Scientist: The target is a DUF6898 domain-containing protein from a Rhodospirillaceae bacterium.

Target sequence: MARNTRPGRGSQRGSGASYLVEFQVIGASVKVSAIDPVSLLEVSIVGPASASEAELSRLAVRKLEYMLRKKAAPPDTRPGIKV

Starting nanobody, numbered sequentially: QVQLVESGGGLVQAGDSLRLSCAASGRISGIYIAAWFRQAPGKEREFVAAIRWDGGTTYYADSVRGRFTISKDNAKNTVNLRMNSLKSEDTAIYYCAARVLLADDDDDDDPYKLYWGQGTQVTVSS

Predicted complex (target, then binder):
């Protein structure tokens, strides 16, 4: 595996939370990963390498915040759910 | 089912190095991400570092970046934290945490559960 790794780092503040974002360049694309350091929930997006890091970080954080809200909602009850 | 066991804590002097290890055992199908947290007396538990199991992406809190290194051993299901240039502010109980897939899990919505170790004390004297 010969991909570029860790082109960026640091925390990004949104709705009062602090998230960590990492960038990985893969050809003409960049994979942007964001993690909530409280719950360890992590998401990734892929965007063009020509897009700004600020824009890509914002998109990754938005996806993470959506997933965090979804996880905080009451559990979905389905037939055959196992716990 | 899953146990996370930390080791390597102790009393050291400022400027010293220390290496923590965390071994995951039990009926594990996979580890998604493993991390270290710490909690000093009177403070909330805080994130220290994490490593994604596939691909090896690492994350660090700003307060430890450049001094601490997280690593993993896939064969042993072990995550390590090498702590260099320790400061008195690093004194805390260090906890291992991981999101783990159980061997007999058939939950397709949230298969990775978060597990915590019991913690290991690190004390840095000035």
């Amino acid at each position: 595996m010969a991909r570029n790794t860790r082109p960026g780092r640091g925390s990004q503040r949104g709705s009062g939370a602090s998230y960590l974002v990492e960038f990985q360049v893969i050809g003409a694309s960049v994979k942007v990963s964001a993690i909530d350091p409280v719950s360890l929930l992590e998401v990734s997006i892929v965007g063009p390498a020509s897009a700004s890091e600020a824009e890509l970080s914002r998109l990754a954080v938005r996806k993470l915040e959506y997933m965090l809200r979804k996880k905080a909602a009451p559990p979905d009850t389905r037939p055959g759910i196992k716990v | 089912q899953v146990q996370l066991v930390e080791s390597g804590g102790g009393l050291v002097q400022a400027g010293d190095s220390l290496r923590l290890s965390c071994a995951a055992s039990g009926r594990i199908s996979g580890i998604y991400i493993a991390a270290w947290f710490r909690q000093a007396p009177g403070k909330e538990r805080e994130f220290v570092a994490a490593i994604r199991w596939d691909g090896g992406t690492t994350y660090y809190a700003d307060s430890v970046r450049g001094r601490f290194t997280i690593s993993k051993d896939n064969a042993k299901n072990t995550v390590n934290l090498r702590m260099n240039s320790l400061k008195s502010e690093d004194t805390a109980i260090y906890y291992c945490a991981a999101r783990v897939l159980l061997a007999d899990d058939d939950d397709d919505d949230d298969p990775y559960k978060l597990y915590w170790g019991q913690g290991t004390q690190v004390t840095v004297s000035s």

All structures and changes in binding here come from prediction, not measurement. What does G55D do in the binder's CDR2?

Colleague: The variant is expected to bind about as well as the start, so the mutation is left behind. Glycine has no stable contact, while aspartate forms a salt bridge with target K31. Binder T57 loses its packing against target E22, which may offset the gain.

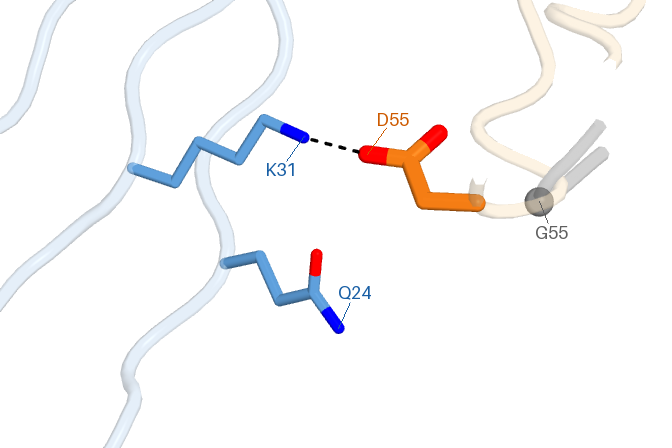
G55D beside target Q24 and K31, with the old side chain gray, the new one orange and target residues blue. In every panel, a dashed line is a polar contact in that particular model; only those that persist from model to model count as bonds in the text.

Scientist: And T58R+Y59H, also in CDR2?

Colleague: That is expected to be a stronger binder, and it becomes the working design. Position 58 only grazes target E22 either way. The smaller histidine keeps tyrosine's hydrogen bond to target E42 and its packing on E22, I35 and E42, while trading L20 for S33. Neither mutation can be credited alone.

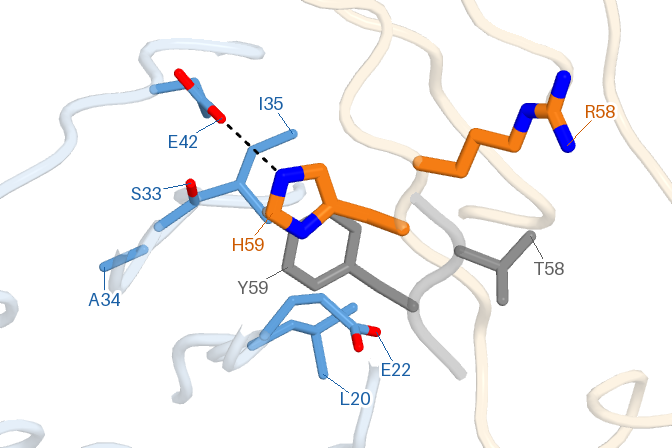
T58R+Y59H with target L20, E22, S33, I35 and E42.

Scientist: What about R52F+T57S in CDR2, plus D110E in CDR3?

Colleague: We expect a much weaker binder, with no reliable pose. Binder T57 and D110 make only marginal contacts beforehand, but R52 has a salt bridge with target E42 that phenylalanine cannot form. That is a plausible cause, though unproven.

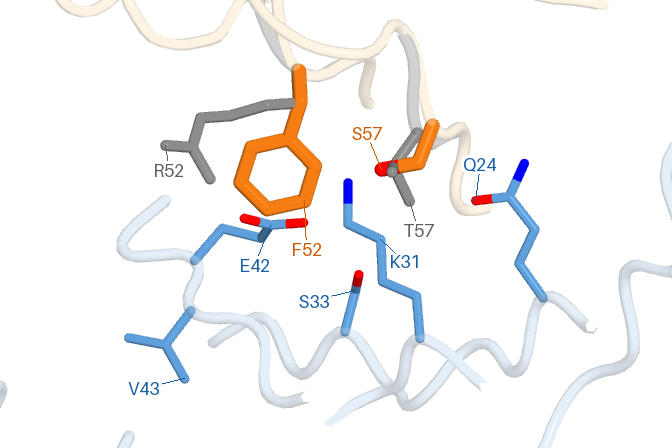
R52F+T57S overlaid on the earlier pose, near target K31, S33 and E42.

Scientist: How does T57I+R58Y+D106S fare?

Colleague: It is expected to be a weaker binder. Isoleucine, like threonine, merely brushes the target's strands, tyrosine packs against target R3 instead of grazing E22, and position 106 stays out of steady contact. The pose shifts, so the new packing may come with a poorer overall fit.

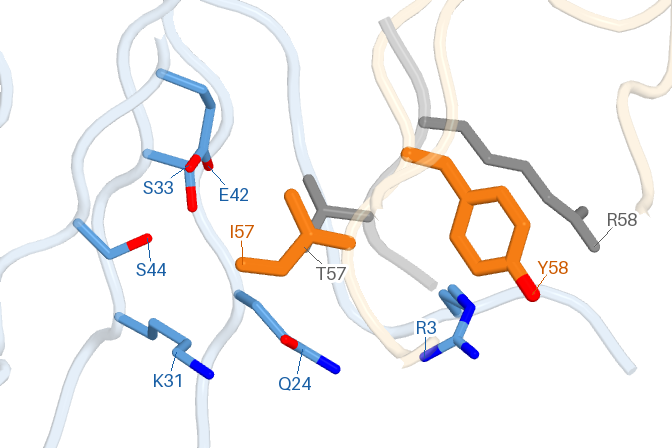
T57I+R58Y with target R3, K31, S33, E42 and S44.

Scientist: What happens with Y32H+I33T in CDR1, plus D109E in CDR3?

Colleague: A stronger binder is expected, and all three mutations join the working design. Histidine retains tyrosine's hydrogen bond to the target's E42 backbone and adds packing on L41. Where isoleucine makes only glancing contact, threonine hydrogen-bonds to the target's L40 backbone. E109 just reaches target K71 and A73. Elsewhere, binder R52 gains a hydrogen bond to the target's E42 backbone, T57 gains one to target Q24, and L114 packs against target L40.

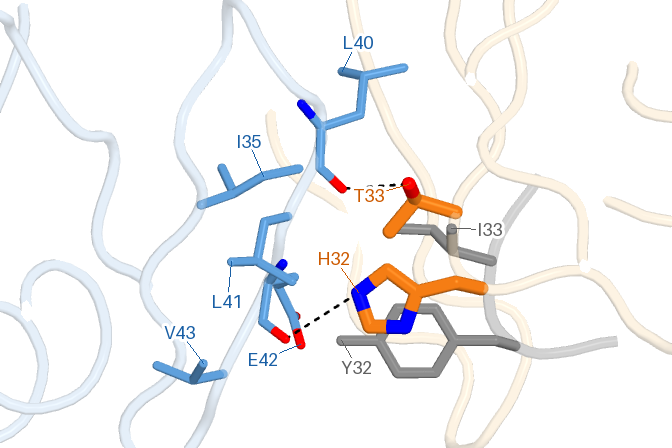
Y32H+I33T with target I35, L40, L41 and E42.

Scientist: And H59F?

Colleague: Predicted binding is essentially unchanged, so histidine stays. Phenylalanine adds packing on target L20 and A34 but cannot hydrogen-bond to E42, and binder R52 loses its backbone bond there. Extra nonpolar contact seems to balance the lost polar contacts.

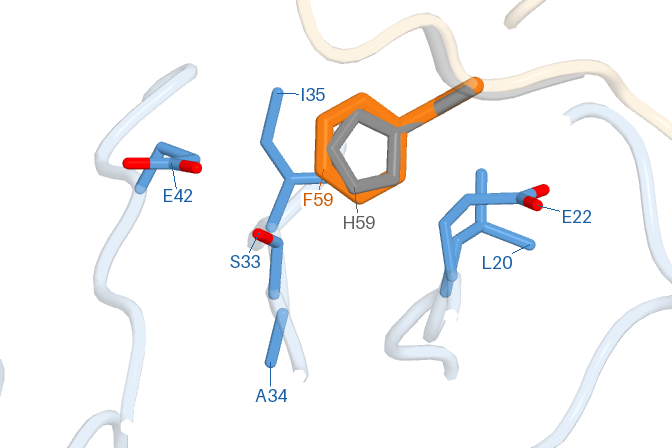
H59F, with the old binder overlaid on the new pose, near target L20, A34, I35 and E42.

Scientist: Does D108E+E109A in CDR3 matter?

Colleague: It is expected to be neither stronger nor weaker, and is not kept. Position 108 has no lasting contact either way, and alanine gives up only a light touch on target K71 and A73. Binder T57's bond to target Q24 also disappears, apparently at little cost.

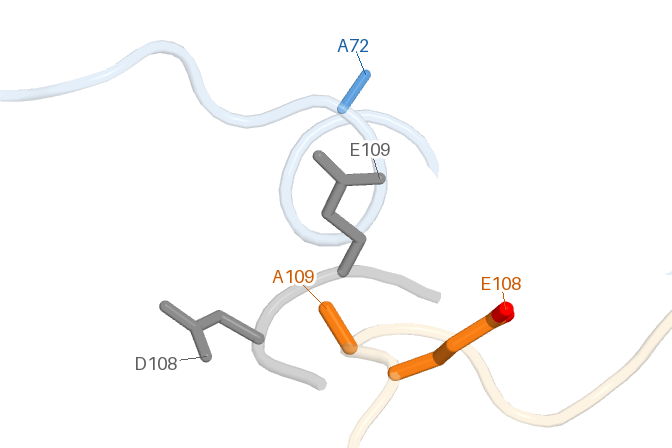
D108E+E109A near target A72.

Scientist: What about A97Y+E109F+P111F, all in CDR3?

Colleague: This is expected to be a far weaker binder, and no dependable pose emerges. The original residues have little or no target contact. Aromatic rings might crowd the space near target L40 or reshape the loop, but the contacts cannot say.

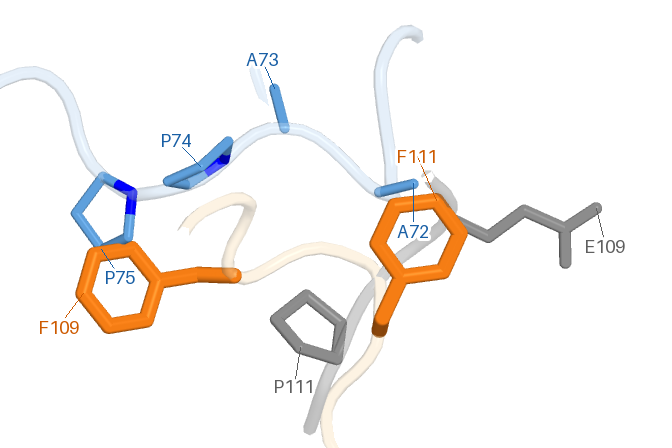
E109F+P111F overlaid on the earlier pose, near target A72 to P75.

Scientist: And H32W+R52H+H59N?

Colleague: Again a much weaker binder is expected, without a trustworthy pose. Each replaced residue packs against and hydrogen-bonds to target E42, and R52 supplies the salt bridge. Changing them together probably dismantles that network.

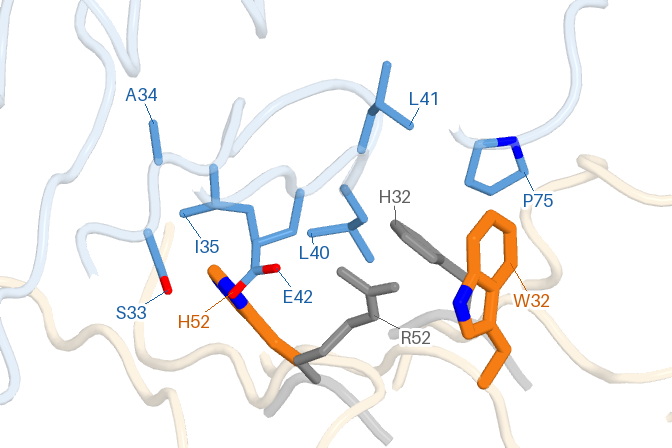
H32W+R52H overlaid on the earlier pose, near target L40, L41 and E42.

Scientist: What does G55D do on the current working design?

Colleague: Here it is expected to make a far weaker binder. Aspartate again pairs with target K31, but binder R52 now sits near that like charge, and H32, T33 and R52 lose their hydrogen bonds to the target's backbone. The starting design lacks the backbone bonds from positions 33 and 52, which may explain why it tolerates the same mutation.

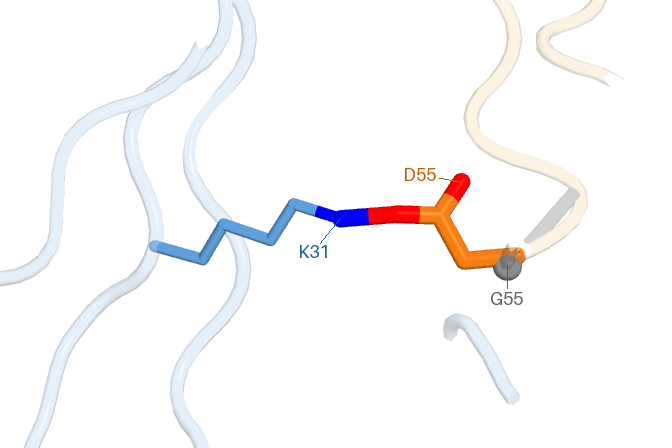
G55D beside target K31, with the old binder overlaid on the new pose.

Scientist: How about T57I+E109M+L114H?

Colleague: The expectation is a much weaker binder, with its placement unresolved. Isoleucine cannot keep threonine's hydrogen bond to target Q24, histidine replaces a leucine lying against target L40, and methionine replaces a peripheral glutamate. Putting a polar ring beside L40 may hurt, but no mutation is isolated.

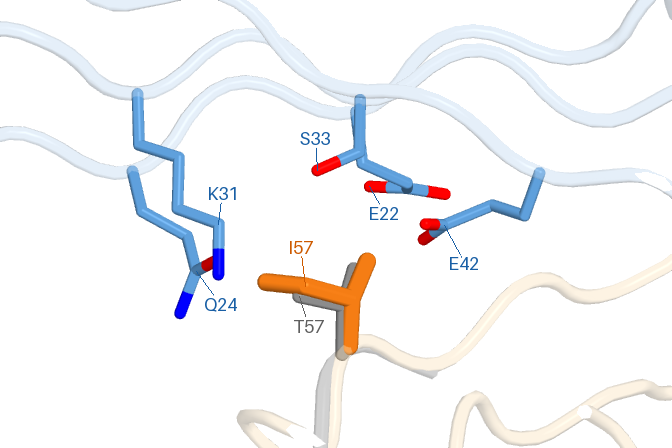
T57I overlaid on the earlier pose, near target E22, Q24 and K31.

Scientist: And the reversion T33I by itself?

Colleague: It is expected to be a weaker binder. Isoleucine packs against target I35 and L40 but has no hydroxyl for the L40 backbone. The pose moves, and binder H32 and R52 lose their bonds to the target's E42 backbone. This supports threonine's own contribution, probably through holding CDR1 in place.

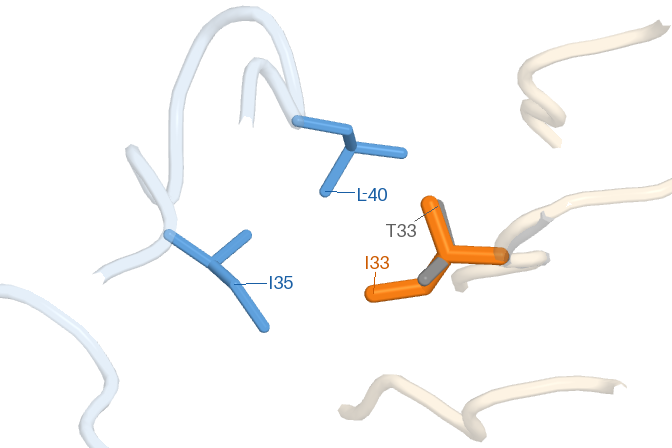
T33I near target I35 and L40, with the old binder overlaid on the new pose.

Scientist: What does L114F do in CDR3?

Colleague: A weaker binder is expected. Phenylalanine keeps leucine's contact with target L40 and adds S39, but binder H32 stops packing on target E42 and T57 loses its bond to target Q24. The larger ring may nudge the rest of the interface out of position.

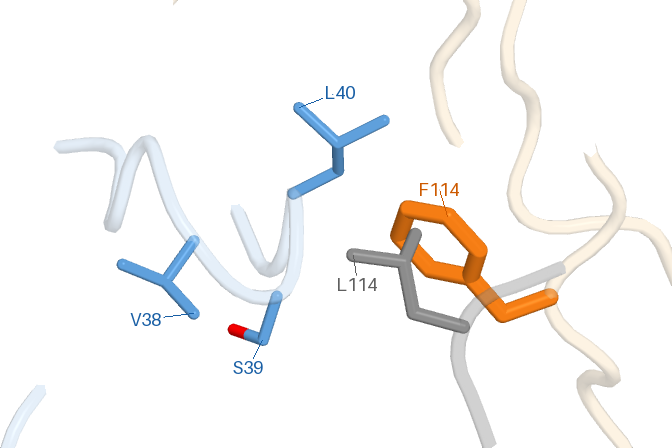
L114F with target V38, S39 and L40.

Scientist: And A35G in CDR1?

Colleague: That variant is expected to be a stronger binder and becomes the working design. Alanine packs against target L40, whereas glycine hardly reaches it, and binder R99 loses a hydrogen bond to the target's S39 backbone. These losses do not explain the gain. Perhaps removing the methyl group gives L40 room to settle.

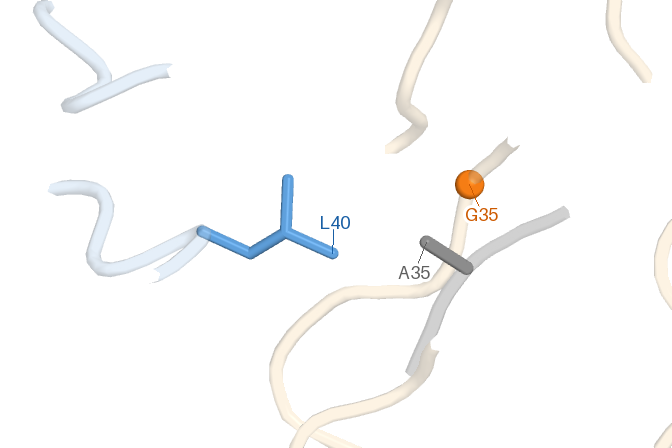
A35G beside target L40.

Scientist: What about G35P+E109I?

Colleague: We expect a far weaker binder, for which no convincing pose appears. Beforehand, glycine just grazes target L40 and glutamate target K71. Proline adds bulk and removes a backbone hydrogen-bond donor, which could distort the binder, though isoleucine may share the blame.

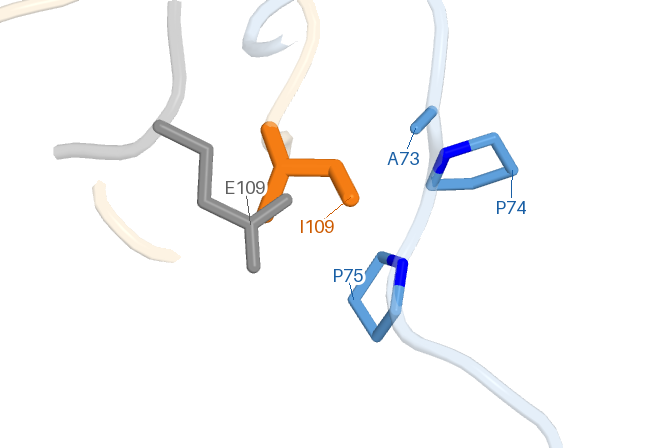
E109I overlaid on the earlier pose, near target A73, P74 and P75.

Scientist: And A97L alone?

Colleague: It is expected to be a weaker binder. Leucine packs against target L40, which alanine only brushes, and binder R99 regains its bond to the target's S39 backbone. Added contact fails to help, suggesting that L40 needs space here too.

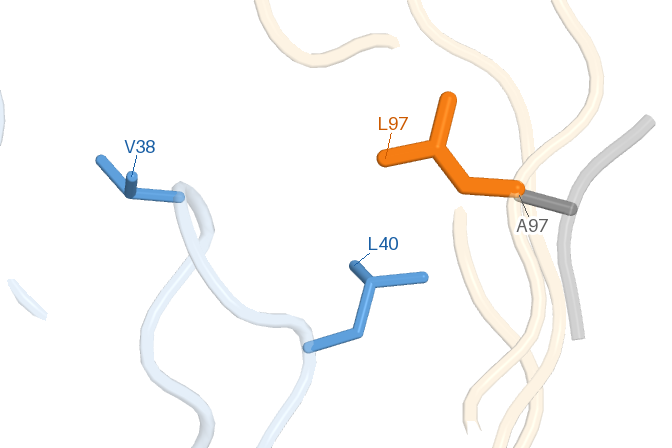
A97L with target V38 and L40.

Scientist: How does R52H+R58N+A97I fare?

Colleague: A much weaker binder is expected. Histidine still packs on target E42 but loses arginine's salt bridge, while asparagine, like arginine, only grazes target E22. Isoleucine presses against target L40, the pose shifts, and binder F37 loses contact with that leucine. Both the missing charge and the added bulk are plausible causes.

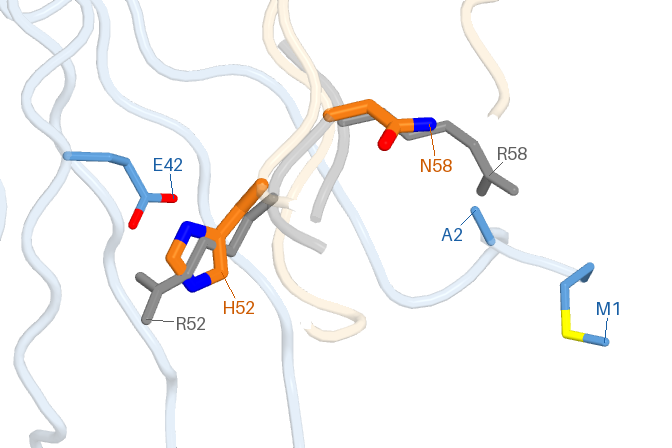
R52H+R58N with target M1, A2 and E42.

Scientist: Which design comes out best overall?

Colleague: The one carrying Y32H+I33T+A35G+T58R+Y59H+D109E. It is expected to be a much stronger binder than the start, and its interface is predicted with confidence.

Final sequence: QVQLVESGGGLVQAGDSLRLSCAASGRISGIHTAGWFRQAPGKEREFVAAIRWDGGTRHYADSVRGRFTISKDNAKNTVNLRMNSLKSEDTAIYYCAARVLLADDDDDEDPYKLYWGQGTQVTVSS

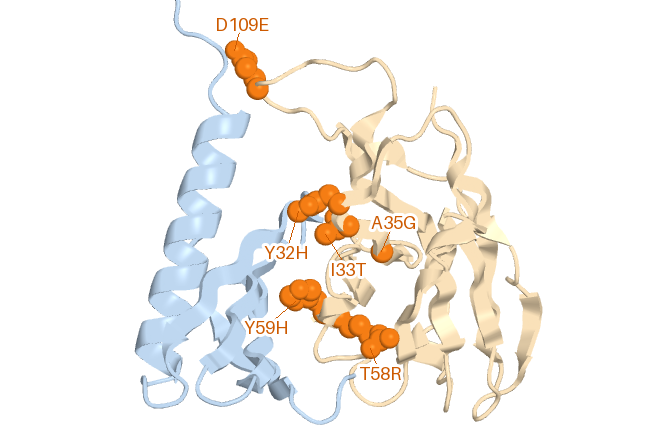
The final complex, with the target pale blue, the binder pale orange and side chains that differ from the start as orange spheres.

Scientist: So what does this target want from a binder?

Colleague: The predictions favor an interface centered on target L40 and E42. For E42, they favor a positive arginine at binder position 52, histidine at 32 to bond to the backbone, and a ring at 59, either histidine or phenylalanine. For L40, they favor threonine's hydroxyl at 33, with nonpolar packing from binder F37, F47 and L114, and room left by glycine at 35 and alanine at 97. At the edges, binder D62 and R65 form salt bridges with target R9 and E22, though their importance is untested.

The predictions argue against extra bulk at binder positions 35, 97 and 114, and against aspartate at 55 once the backbone bonds are in place. Every variant replacing R52 is expected to be far weaker, though each carries other mutations. Overall, they favor preserving the backbone hydrogen bonds from H32 and T33 over simply adding contacts.